# Designing a minibinder against a Corynebacterium ABC transporter ATP-binding protein

This site mixes nonpolar side chains with exposed backbone and charges of both signs. A binder has to cover the greasy parts closely while leaving the polar groups with either a partner or access to water. The target is the ATP-binding protein of a Corynebacterium ABC transporter, possibly a single domain of it, and the binder has 69 residues.

Target sequence: MLELTNVTVSFQDGEERRTVLDNINFTAQPGQLTFIVGESGSGKSTLLSIAAGLITPDSGTATLNGREVNDAVRRDHMGMIFQQANLISALNVRDQLLVTDHIRGIKPRKDRADELLATVGLDGLGDRDMQALSGGQRQRVGIARALMGSPELILADEPTAALDSDRSHEIVALLRRLVDEHGVACGFVTHDRSLISTTDEVFEMDEHTPSFA

Starting binder sequence: MYEALVRILRIILKIFEEKGKFDEVVEEIEDFYPWLYFHFGDDEDDPEEFFELFKKLLKELIKEFKKKR

Predicted structure:
Amino acid sequence: MLELTNVTVSFQDGEERRTVLDNINFTAQPGQLTFIVGESGSGKSTLLSIAAGLITPDSGTATLNGREVNDAVRRDHMGMIFQQANLISALNVRDQLLVTDHIRGIKPRKDRADELLATVGLDGLGDRDMQALSGGQRQRVGIARALMGSPELILADEPTAALDSDRSHEIVALLRRLVDEHGVACGFVTHDRSLISTTDEVFEMDEHTPSFA
Amino acid sequence: MYEALVRILRIILKIFEEKGKFDEVVEEIEDFYPWLYFHFGDDEDDPEEFFELFKKLLKELIKEFKKKR
Repeated sequence: MLELTNVTVSFQDGEERRTVLDNINFTAQPGQLTFIVGESGSGKSTLLSIAAGLITPDSGTATLNGREVNDAVRRDHMGMIFQQANLISALNVRDQLLVTDHIRGIKPRKDRADELLATVGLDGLGDRDMQALSGGQRQRVGIARALMGSPELILADEPTAALDSDRSHEIVALLRRLVDEHGVACGFVTHDRSLISTTDEVFEMDEHTPSFA
Repeated sequence: MYEALVRILRIILKIFEEKGKFDEVVEEIEDFYPWLYFHFGDDEDDPEEFFELFKKLLKELIKEFKKKR
């Protein structure tokens, strides 16, 4: 479970400090999507950065399964999915996943990579070049890459914004199923409310709407 | 973290070289930088300063690879 408790963050804006998050309480439970919605500039990126341990809040705490979020917790227990898949163009599909093992300093796990590719609907495509994949397929690679380290938390930053509506709903359905099956907490940032199911958790970033934990 | 970043960049550069795309890696940095920043960023680093450090490091490693010619 990801838990932000009374988190306040301010930044220098010219000569003044501007508060971006003010006593925010946020939770993401394992096994389900927690959507984070709001307008541009509402603090969604700041919330993700706190959850990832890339920013230390001015006050309050961020914990993942009872551990204070920091660089080590991020590296060992988190995965991230980006709006652009952010794949390395020279790597084939399988190597996109295997590079995560190199980052962790372990021997590349080809069998795990192939298993995760099959899980995201890319069975048999491990040797393909990135140029041969559609946008939706590239995002599926990004999801598989995020799962390689067996994370406790996935953070997804507008992961469907570059896709059409049908592909976007397919990616969300896939991700909803995978986080349930793996017992993973997931914070899903989007401006597209049509992706949200009635059974999903929703956190509103709108500066005029109070947020609920 | 600097040692791990250098090691990963050497692996990436080797793959670009093997694919015949070695000279394209600097131009493609923005495509994969956010993913690397997630792994190697620090809460004490300015993201823009980290990006410039990353580009400088990559260029130095490219020079190393070209010396082997």

All structures and outcomes here are predictions, with no binding measurements behind them.

In the starting model, binder helix 1 lies along target Ile88, Ala90, Leu91, His102 and Ile103. Helix 2 runs from target Ser89 past Phe82 to the strand holding Met78, Gly79 and Met80, and the following loop sits near target Leu54, Thr56 and Asp71. Each variant is made from the running best, initially the starting design, and compared with it.

## Helix 2 and the target strand

The first variant changes binder lysine 19 to methionine, glutamate 30 to aspartate, phenylalanine 38 to tryptophan and aspartate 42 to glutamate, and it is computed to be unfavorable. In the starting design, Lys19 rests on target Ala90, Glu30 grazes target Asn86, and Asp42 lies near the like charge of target Asp71. Phe38 nestles against target Arg74, Met78, Gly79 and Met80, with a backbone hydrogen bond to Arg74. The variant cannot be placed reliably, so its contacts are unknown. Tryptophan may crowd the strand, but the loss cannot be assigned to any one mutation.

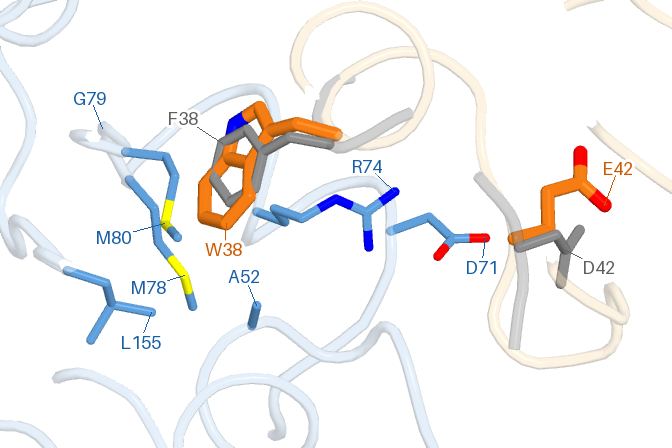
Binder phenylalanine 38 to tryptophan and aspartate 42 to glutamate near target Asp71, Arg74 and Met80, with old side chains gray, new ones orange and target residues blue. These views use one predicted model apiece and draw its polar contacts as dashes; only those that persist from model to model count as bonds in the text.

Changing only binder phenylalanine 38 to aspartate is computed to be strongly unfavorable, and no dependable bound structure emerges. The ring's neighbors, target Met78, Gly79 and Met80, offer a largely nonpolar surface. A short carboxylate would cover little of it and be costly to strip of water, which the nearby target Arg74 apparently cannot offset.

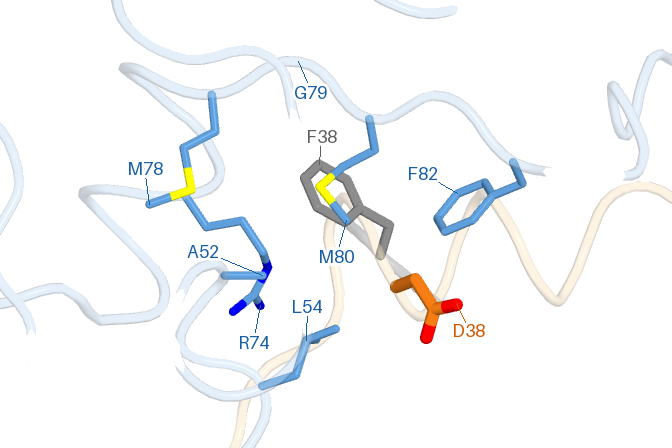
Binder phenylalanine 38 to aspartate beside target Arg74, Met78, Gly79 and Met80.

Binder phenylalanine 38 to histidine also comes out unfavorable in the computation, though less severely. The binding geometry is again uncertain. Histidine keeps a flat ring, but a smaller and more polar one, so ring shape alone seems insufficient against the target's methionines.

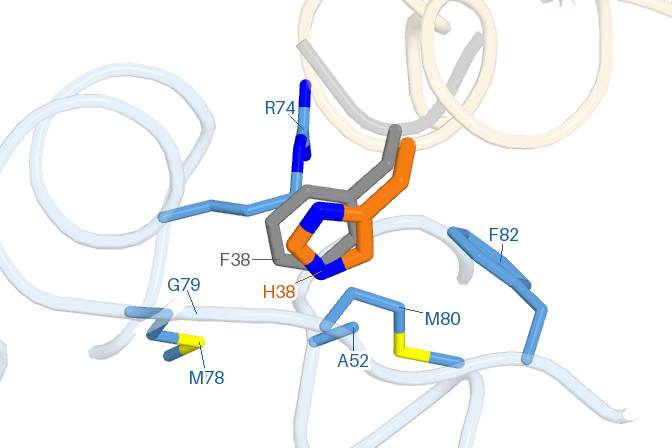
Binder phenylalanine 38 to histidine among target Arg74, Met78, Met80 and Phe82.

On its own, binder glutamate 30 to aspartate is computed to be neutral. Either acid only brushes target Asn86, so shortening the side chain gives up little. This suggests that the first variant's loss arises from its other mutations. The starting design remains the running best.

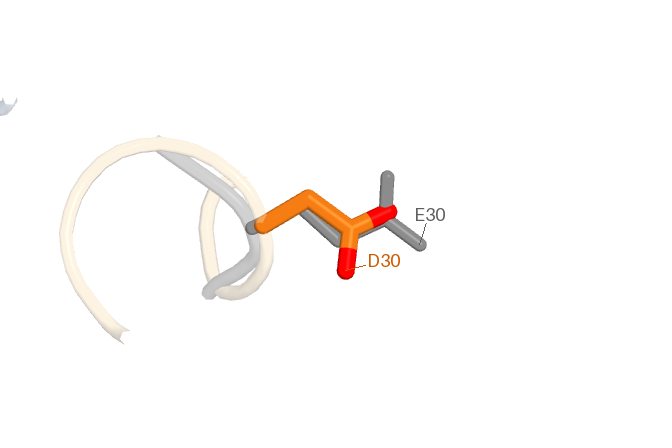
Binder glutamate 30 to aspartate, with no target residue near enough to be drawn.

## The loop and the hydrophobic center

Binder isoleucine 8 to tyrosine, phenylalanine 40 to arginine, glycine 41 to tryptophan and aspartate 43 to phenylalanine are together computed to be highly unfavorable. Beforehand, Ile8 touches target His102 and Ile103, and Phe40 also leans on Ile103. Gly41 makes a backbone hydrogen bond to target Arg74, while Asp43 lies against target Leu54 and Ile55 and hydrogen-bonds to Thr56. The variant has no trustworthy placement. Added bulk, a charge beside a nonpolar residue and a lost hydrogen-bonding side chain are all plausible causes.

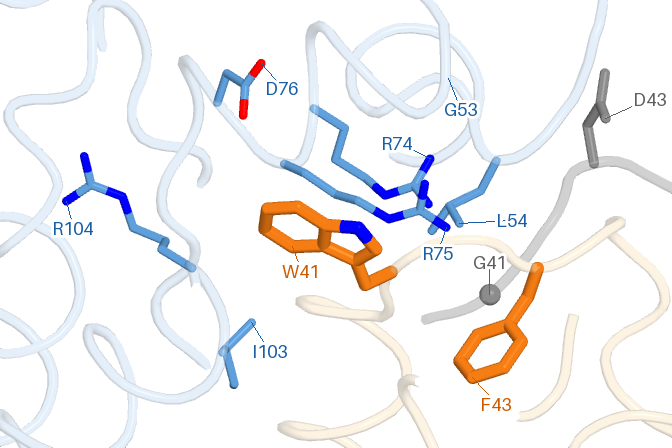
Binder glycine 41 to tryptophan and aspartate 43 to phenylalanine, laid onto the earlier design's pose near target Gly53, Leu54, Arg74 and Arg75.

The computation is favorable for binder tryptophan 35 to phenylalanine. Tryptophan sits among target Phe82, Val99, Ile103 and Arg145, and phenylalanine keeps those neighbors while also reaching Thr100. The smaller ring probably settles more easily into this mostly hydrophobic hollow, and it has no ring NH needing a partner. This variant becomes the running best, and Phe35 is carried forward.

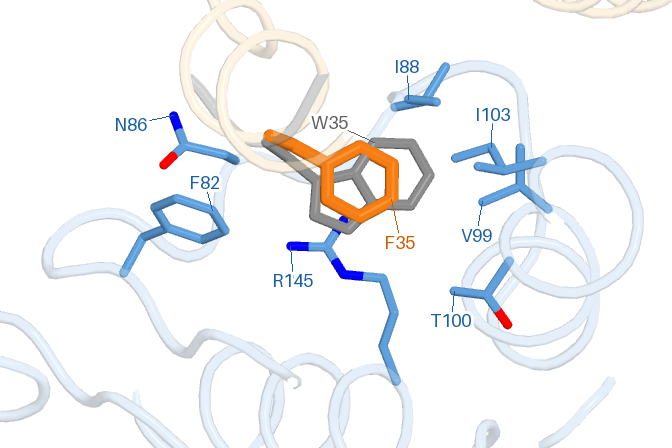
Binder tryptophan 35 to phenylalanine among target Phe82, Val99, Thr100, Ile103 and Arg145.

Pairing binder proline 34 to histidine with glycine 41 to tryptophan gives a strongly unfavorable computed result. Pro34 normally fits against target Phe82 and Asn86, and Gly41 supplies its backbone bond to target Arg74. Neither position can be followed in the variant, whose docking is unresolved. Both variants containing Trp41 fare badly, perhaps because the loop needs glycine's small size or backbone freedom, but that mutation is never tested alone.

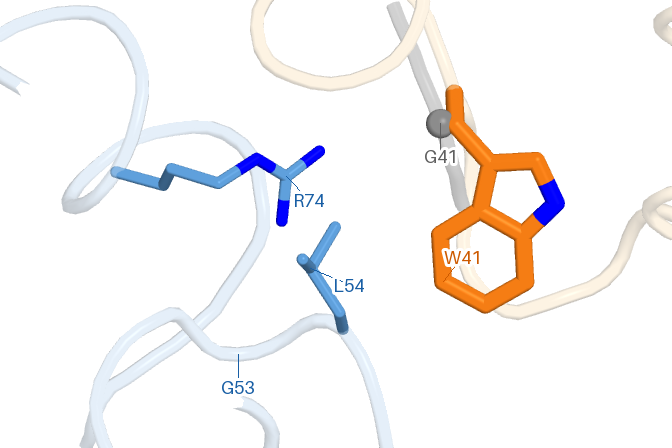
Binder glycine 41 to tryptophan next to target Gly53, Leu54 and Arg74.

A variant combining binder lysine 19 to glutamate, lysine 21 to alanine, phenylalanine 38 to methionine and aspartate 42 to tyrosine is computed to be very unfavorable. In the running best, Lys19 only skims target Ala90, Lys21 has no lasting partner, and Asp42 remains near target Asp71. Phe38 has the most to lose, since it now touches target Phe82 as well as Arg74 and the strand. A flexible methionine may fill that space poorly, although without a reliable model the other mutations cannot be excluded.

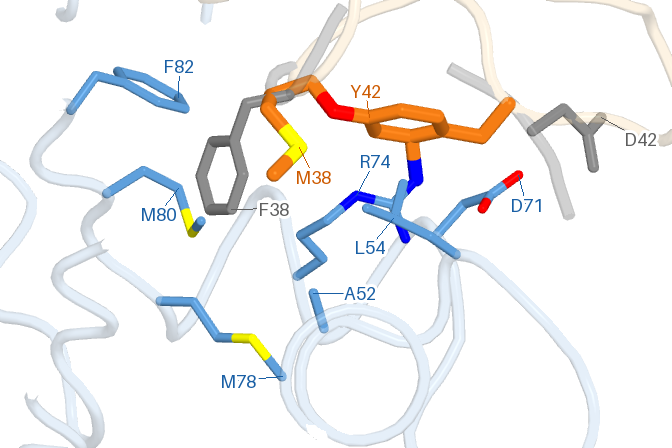
Binder phenylalanine 38 to methionine and aspartate 42 to tyrosine near target Asp71, Arg74, Met80 and Phe82.

Binder phenylalanine 38 to valine, made alone, is computed to be unfavorable. Valine keeps the backbone bond to target Arg74 and still touches Arg74, Met80 and Phe82, but it no longer reaches Met78 or Gly79. Binder Asp43 also slips off target Leu54. Taken with the aspartate and histidine results, this suggests that the position needs both nonpolar character and the reach of a phenyl ring.

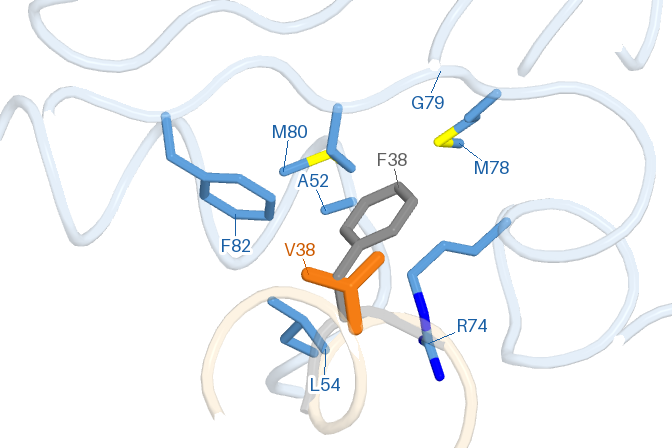
Binder phenylalanine 38 to valine facing target Arg74, Met78, Gly79, Met80 and Phe82.

Lengthening binder aspartate 43 to glutamate makes essentially no computed difference. Contact with target Leu54 and the hydrogen bond to Thr56 give way to a backbone hydrogen bond with target Asp71, whose like charge stays close. The exchange appears to be about even, and Asp43 is retained.

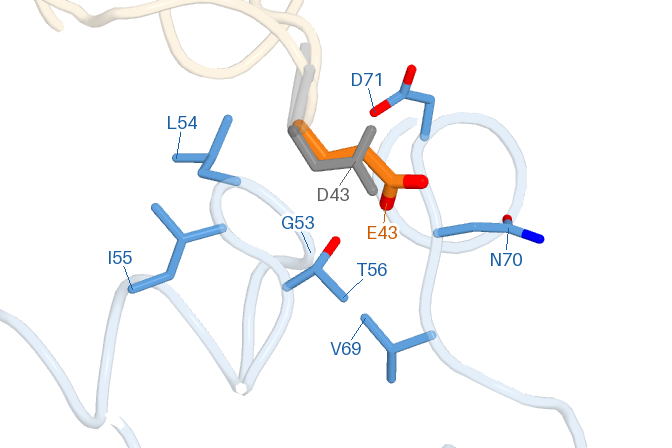
Binder aspartate 43 to glutamate near target Leu54, Thr56 and Asp71.

## The polar rim and its neighbors

Binder phenylalanine 32 to tyrosine together with aspartate 42 to serine is computed to be strongly favorable. Tyr32 keeps the ring's contact with target Ile88 but drops the one with Asn86. At position 42, an acid near target Asp71 becomes a neutral hydroxyl that hydrogen-bonds to it. Elsewhere, binder Lys19 gains a salt bridge with target Asp129. Replacing repulsion with a hydrogen bond is an appealing explanation, but neither mutation is isolated. Both are carried into the new running best.

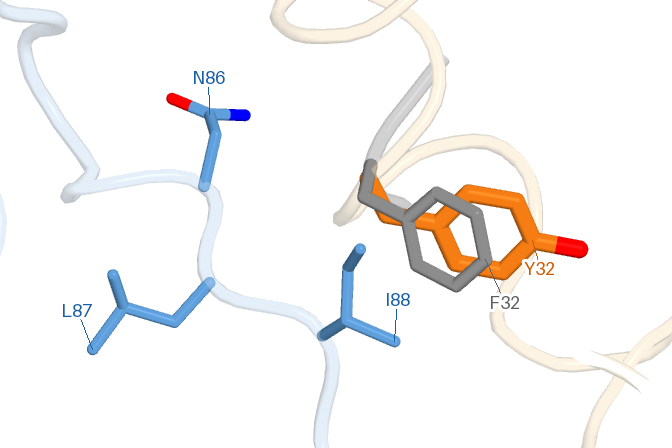
Binder phenylalanine 32 to tyrosine beside target Asn86, Leu87 and Ile88.

Changing binder arginine 7 to tyrosine, leucine 36 to glutamate, tyrosine 37 to methionine and aspartate 43 to glutamine proves markedly unfavorable in the computation. In the running best, Arg7 hydrogen-bonds to the backbone of target His102, Leu36 lies at the edge of target Ile103, and Tyr37 covers target Leu54. Asp43 touches target Leu54, Ile55 and Thr56. The variant's position on the target is uncertain. Losing the arginine's bond or putting an acid in a nonpolar spot could each contribute.

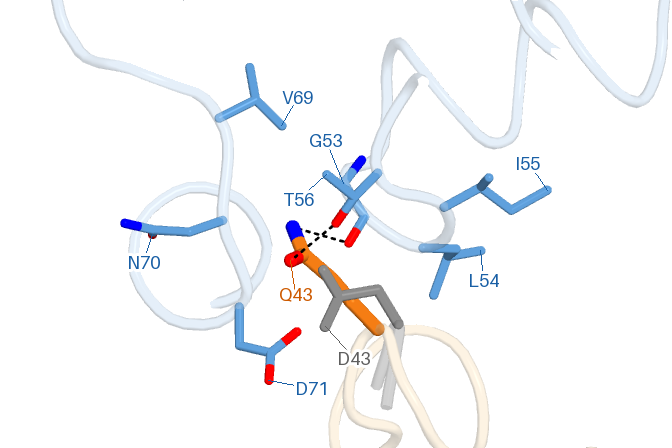
Binder aspartate 43 to glutamine near target Leu54, Ile55, Thr56 and Asp71.

The single mutation of binder glutamate 28 to threonine is computed to be strongly unfavorable. Glutamate hydrogen-bonds to target Ser89, which the shorter threonine scarcely reaches. Binder Ile15 also loses target Ala90, and binder Asp43 loses target Leu54. Changes so far apart suggest that the bond helps seat the whole binder, although threonine's poorer fit in helices could also matter.

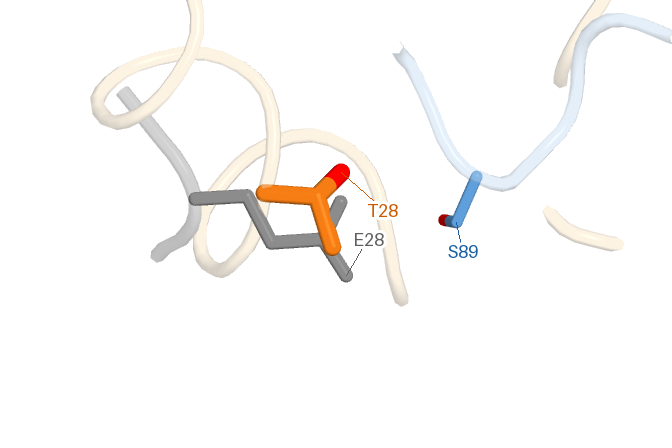
Binder glutamate 28 to threonine opposite target Ser89.

## Helix 1 and its target partners

Binder alanine 4 to arginine, phenylalanine 16 to alanine, lysine 19 to arginine and aspartate 23 to arginine are jointly computed to be favorable. Arg19 keeps the salt bridge with target Asp129, adds a hydrogen bond to the backbone of Ala90 and lies against Asn92, as suits a broad guanidinium group with several donors. Ala16 gives up the ring's contact with target Ile88 and only grazes Ala90. Binder Ile12 now reaches target Val99, and binder Lys21 meets target Ala90 as binder Ile15 leaves it.

Position 23 has no steady target partner before or after, and Arg4 brings a like charge near target Arg75. Arg19 offers the clearest chemical rationale, but the gain belongs to the set. All four mutations enter the running best.

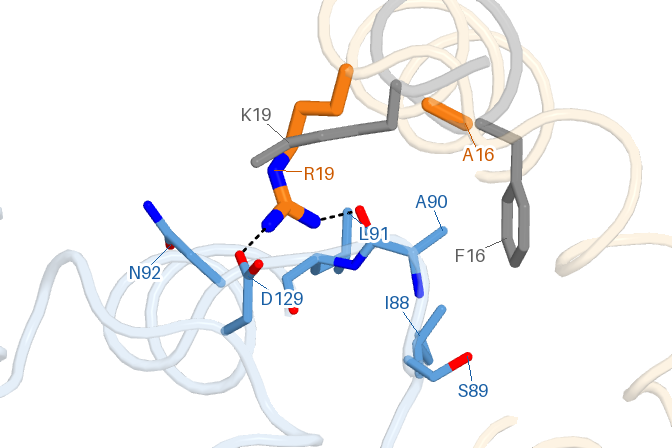
Binder lysine 19 to arginine and phenylalanine 16 to alanine near target Ile88, Ala90, Asn92 and Asp129.

With binder isoleucine 8 to valine and histidine 39 to methionine, the computed outcome is about unchanged. Val8 still touches target His102 and Ile103, and Met39 adds target Arg75 to the histidine's contact with Ile103. Binder Arg4 also comes to rest against target Arg75, while binder Phe35 loses target Ile88. The gains and losses may cancel, and neither mutation is kept.

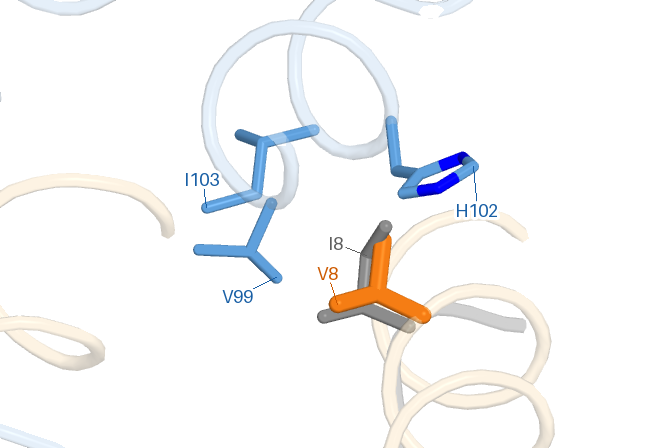
Binder isoleucine 8 to valine near target Val99, His102 and Ile103.

Binder isoleucine 8 to valine by itself is likewise computed to be neutral. Valine holds on to target Ile103 but here loses His102. Either branched nonpolar side chain seems adequate, and Ile8 stays.

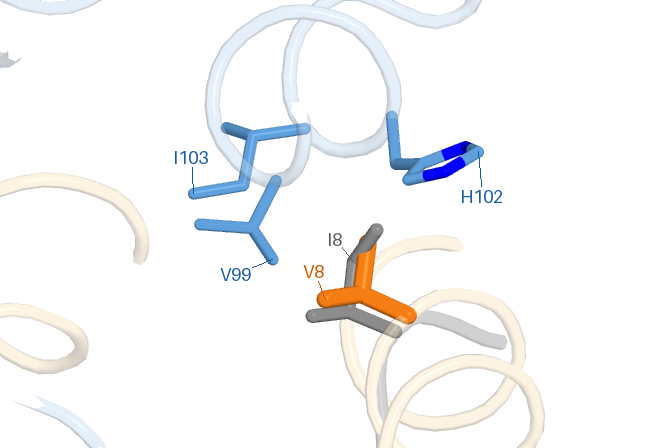
Binder isoleucine 8 to valine, as a single mutation, beside target His102 and Ile103.

## What the target wants from a binder

The best design overall carries Arg4, Ala16, Arg19, Arg23, Tyr32, Phe35 and Ser42. It is computed to be far more favorable than the start, and its interface is predicted with confidence.

Final binder sequence: MYERLVRILRIILKIAEERGKFREVVEEIEDYYPFLYFHFGSDEDDPEEFFELFKKLLKELIKEFKKKR

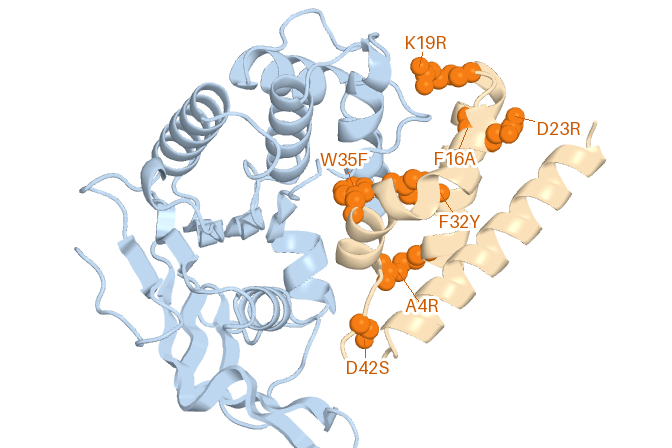
The whole final complex, with the target pale blue, the binder pale orange and side chains that differ from the start as orange spheres.

The predictions favor two phenyl rings at the heart of the interface. Binder Phe38 covers target Met78, Gly79 and Met80, where aspartate, histidine and valine each do worse. Binder Phe35 suits the hollow around target Phe82, Val99 and Ile103 better than tryptophan. Around these rings, binder Ile8, Ile11, Ile12 and Ile15 cover the target surface from Leu91 and Ile88 to His102 and Ile103, with valine tolerated at position 8.

At the rim, the predictions favor polar side chains long enough to meet their partners, most clearly binder Glu28 with target Ser89. Binder Arg19 facing target Asp129, and Tyr32 on target Ile88, have support only within combinations. So does a small neutral residue at binder position 42 near target Asp71, and Ser42's hydrogen bond is not among the final model's contacts. Binder positions 30 and 43 accept either acid.

The changes to avoid, by these predictions, are shrinking Phe38 or making it polar, and swapping Glu28 for a short side chain such as threonine. Bulk at Gly41, whose backbone bonds to target Arg74, also looks risky, though that evidence comes only from combined mutations.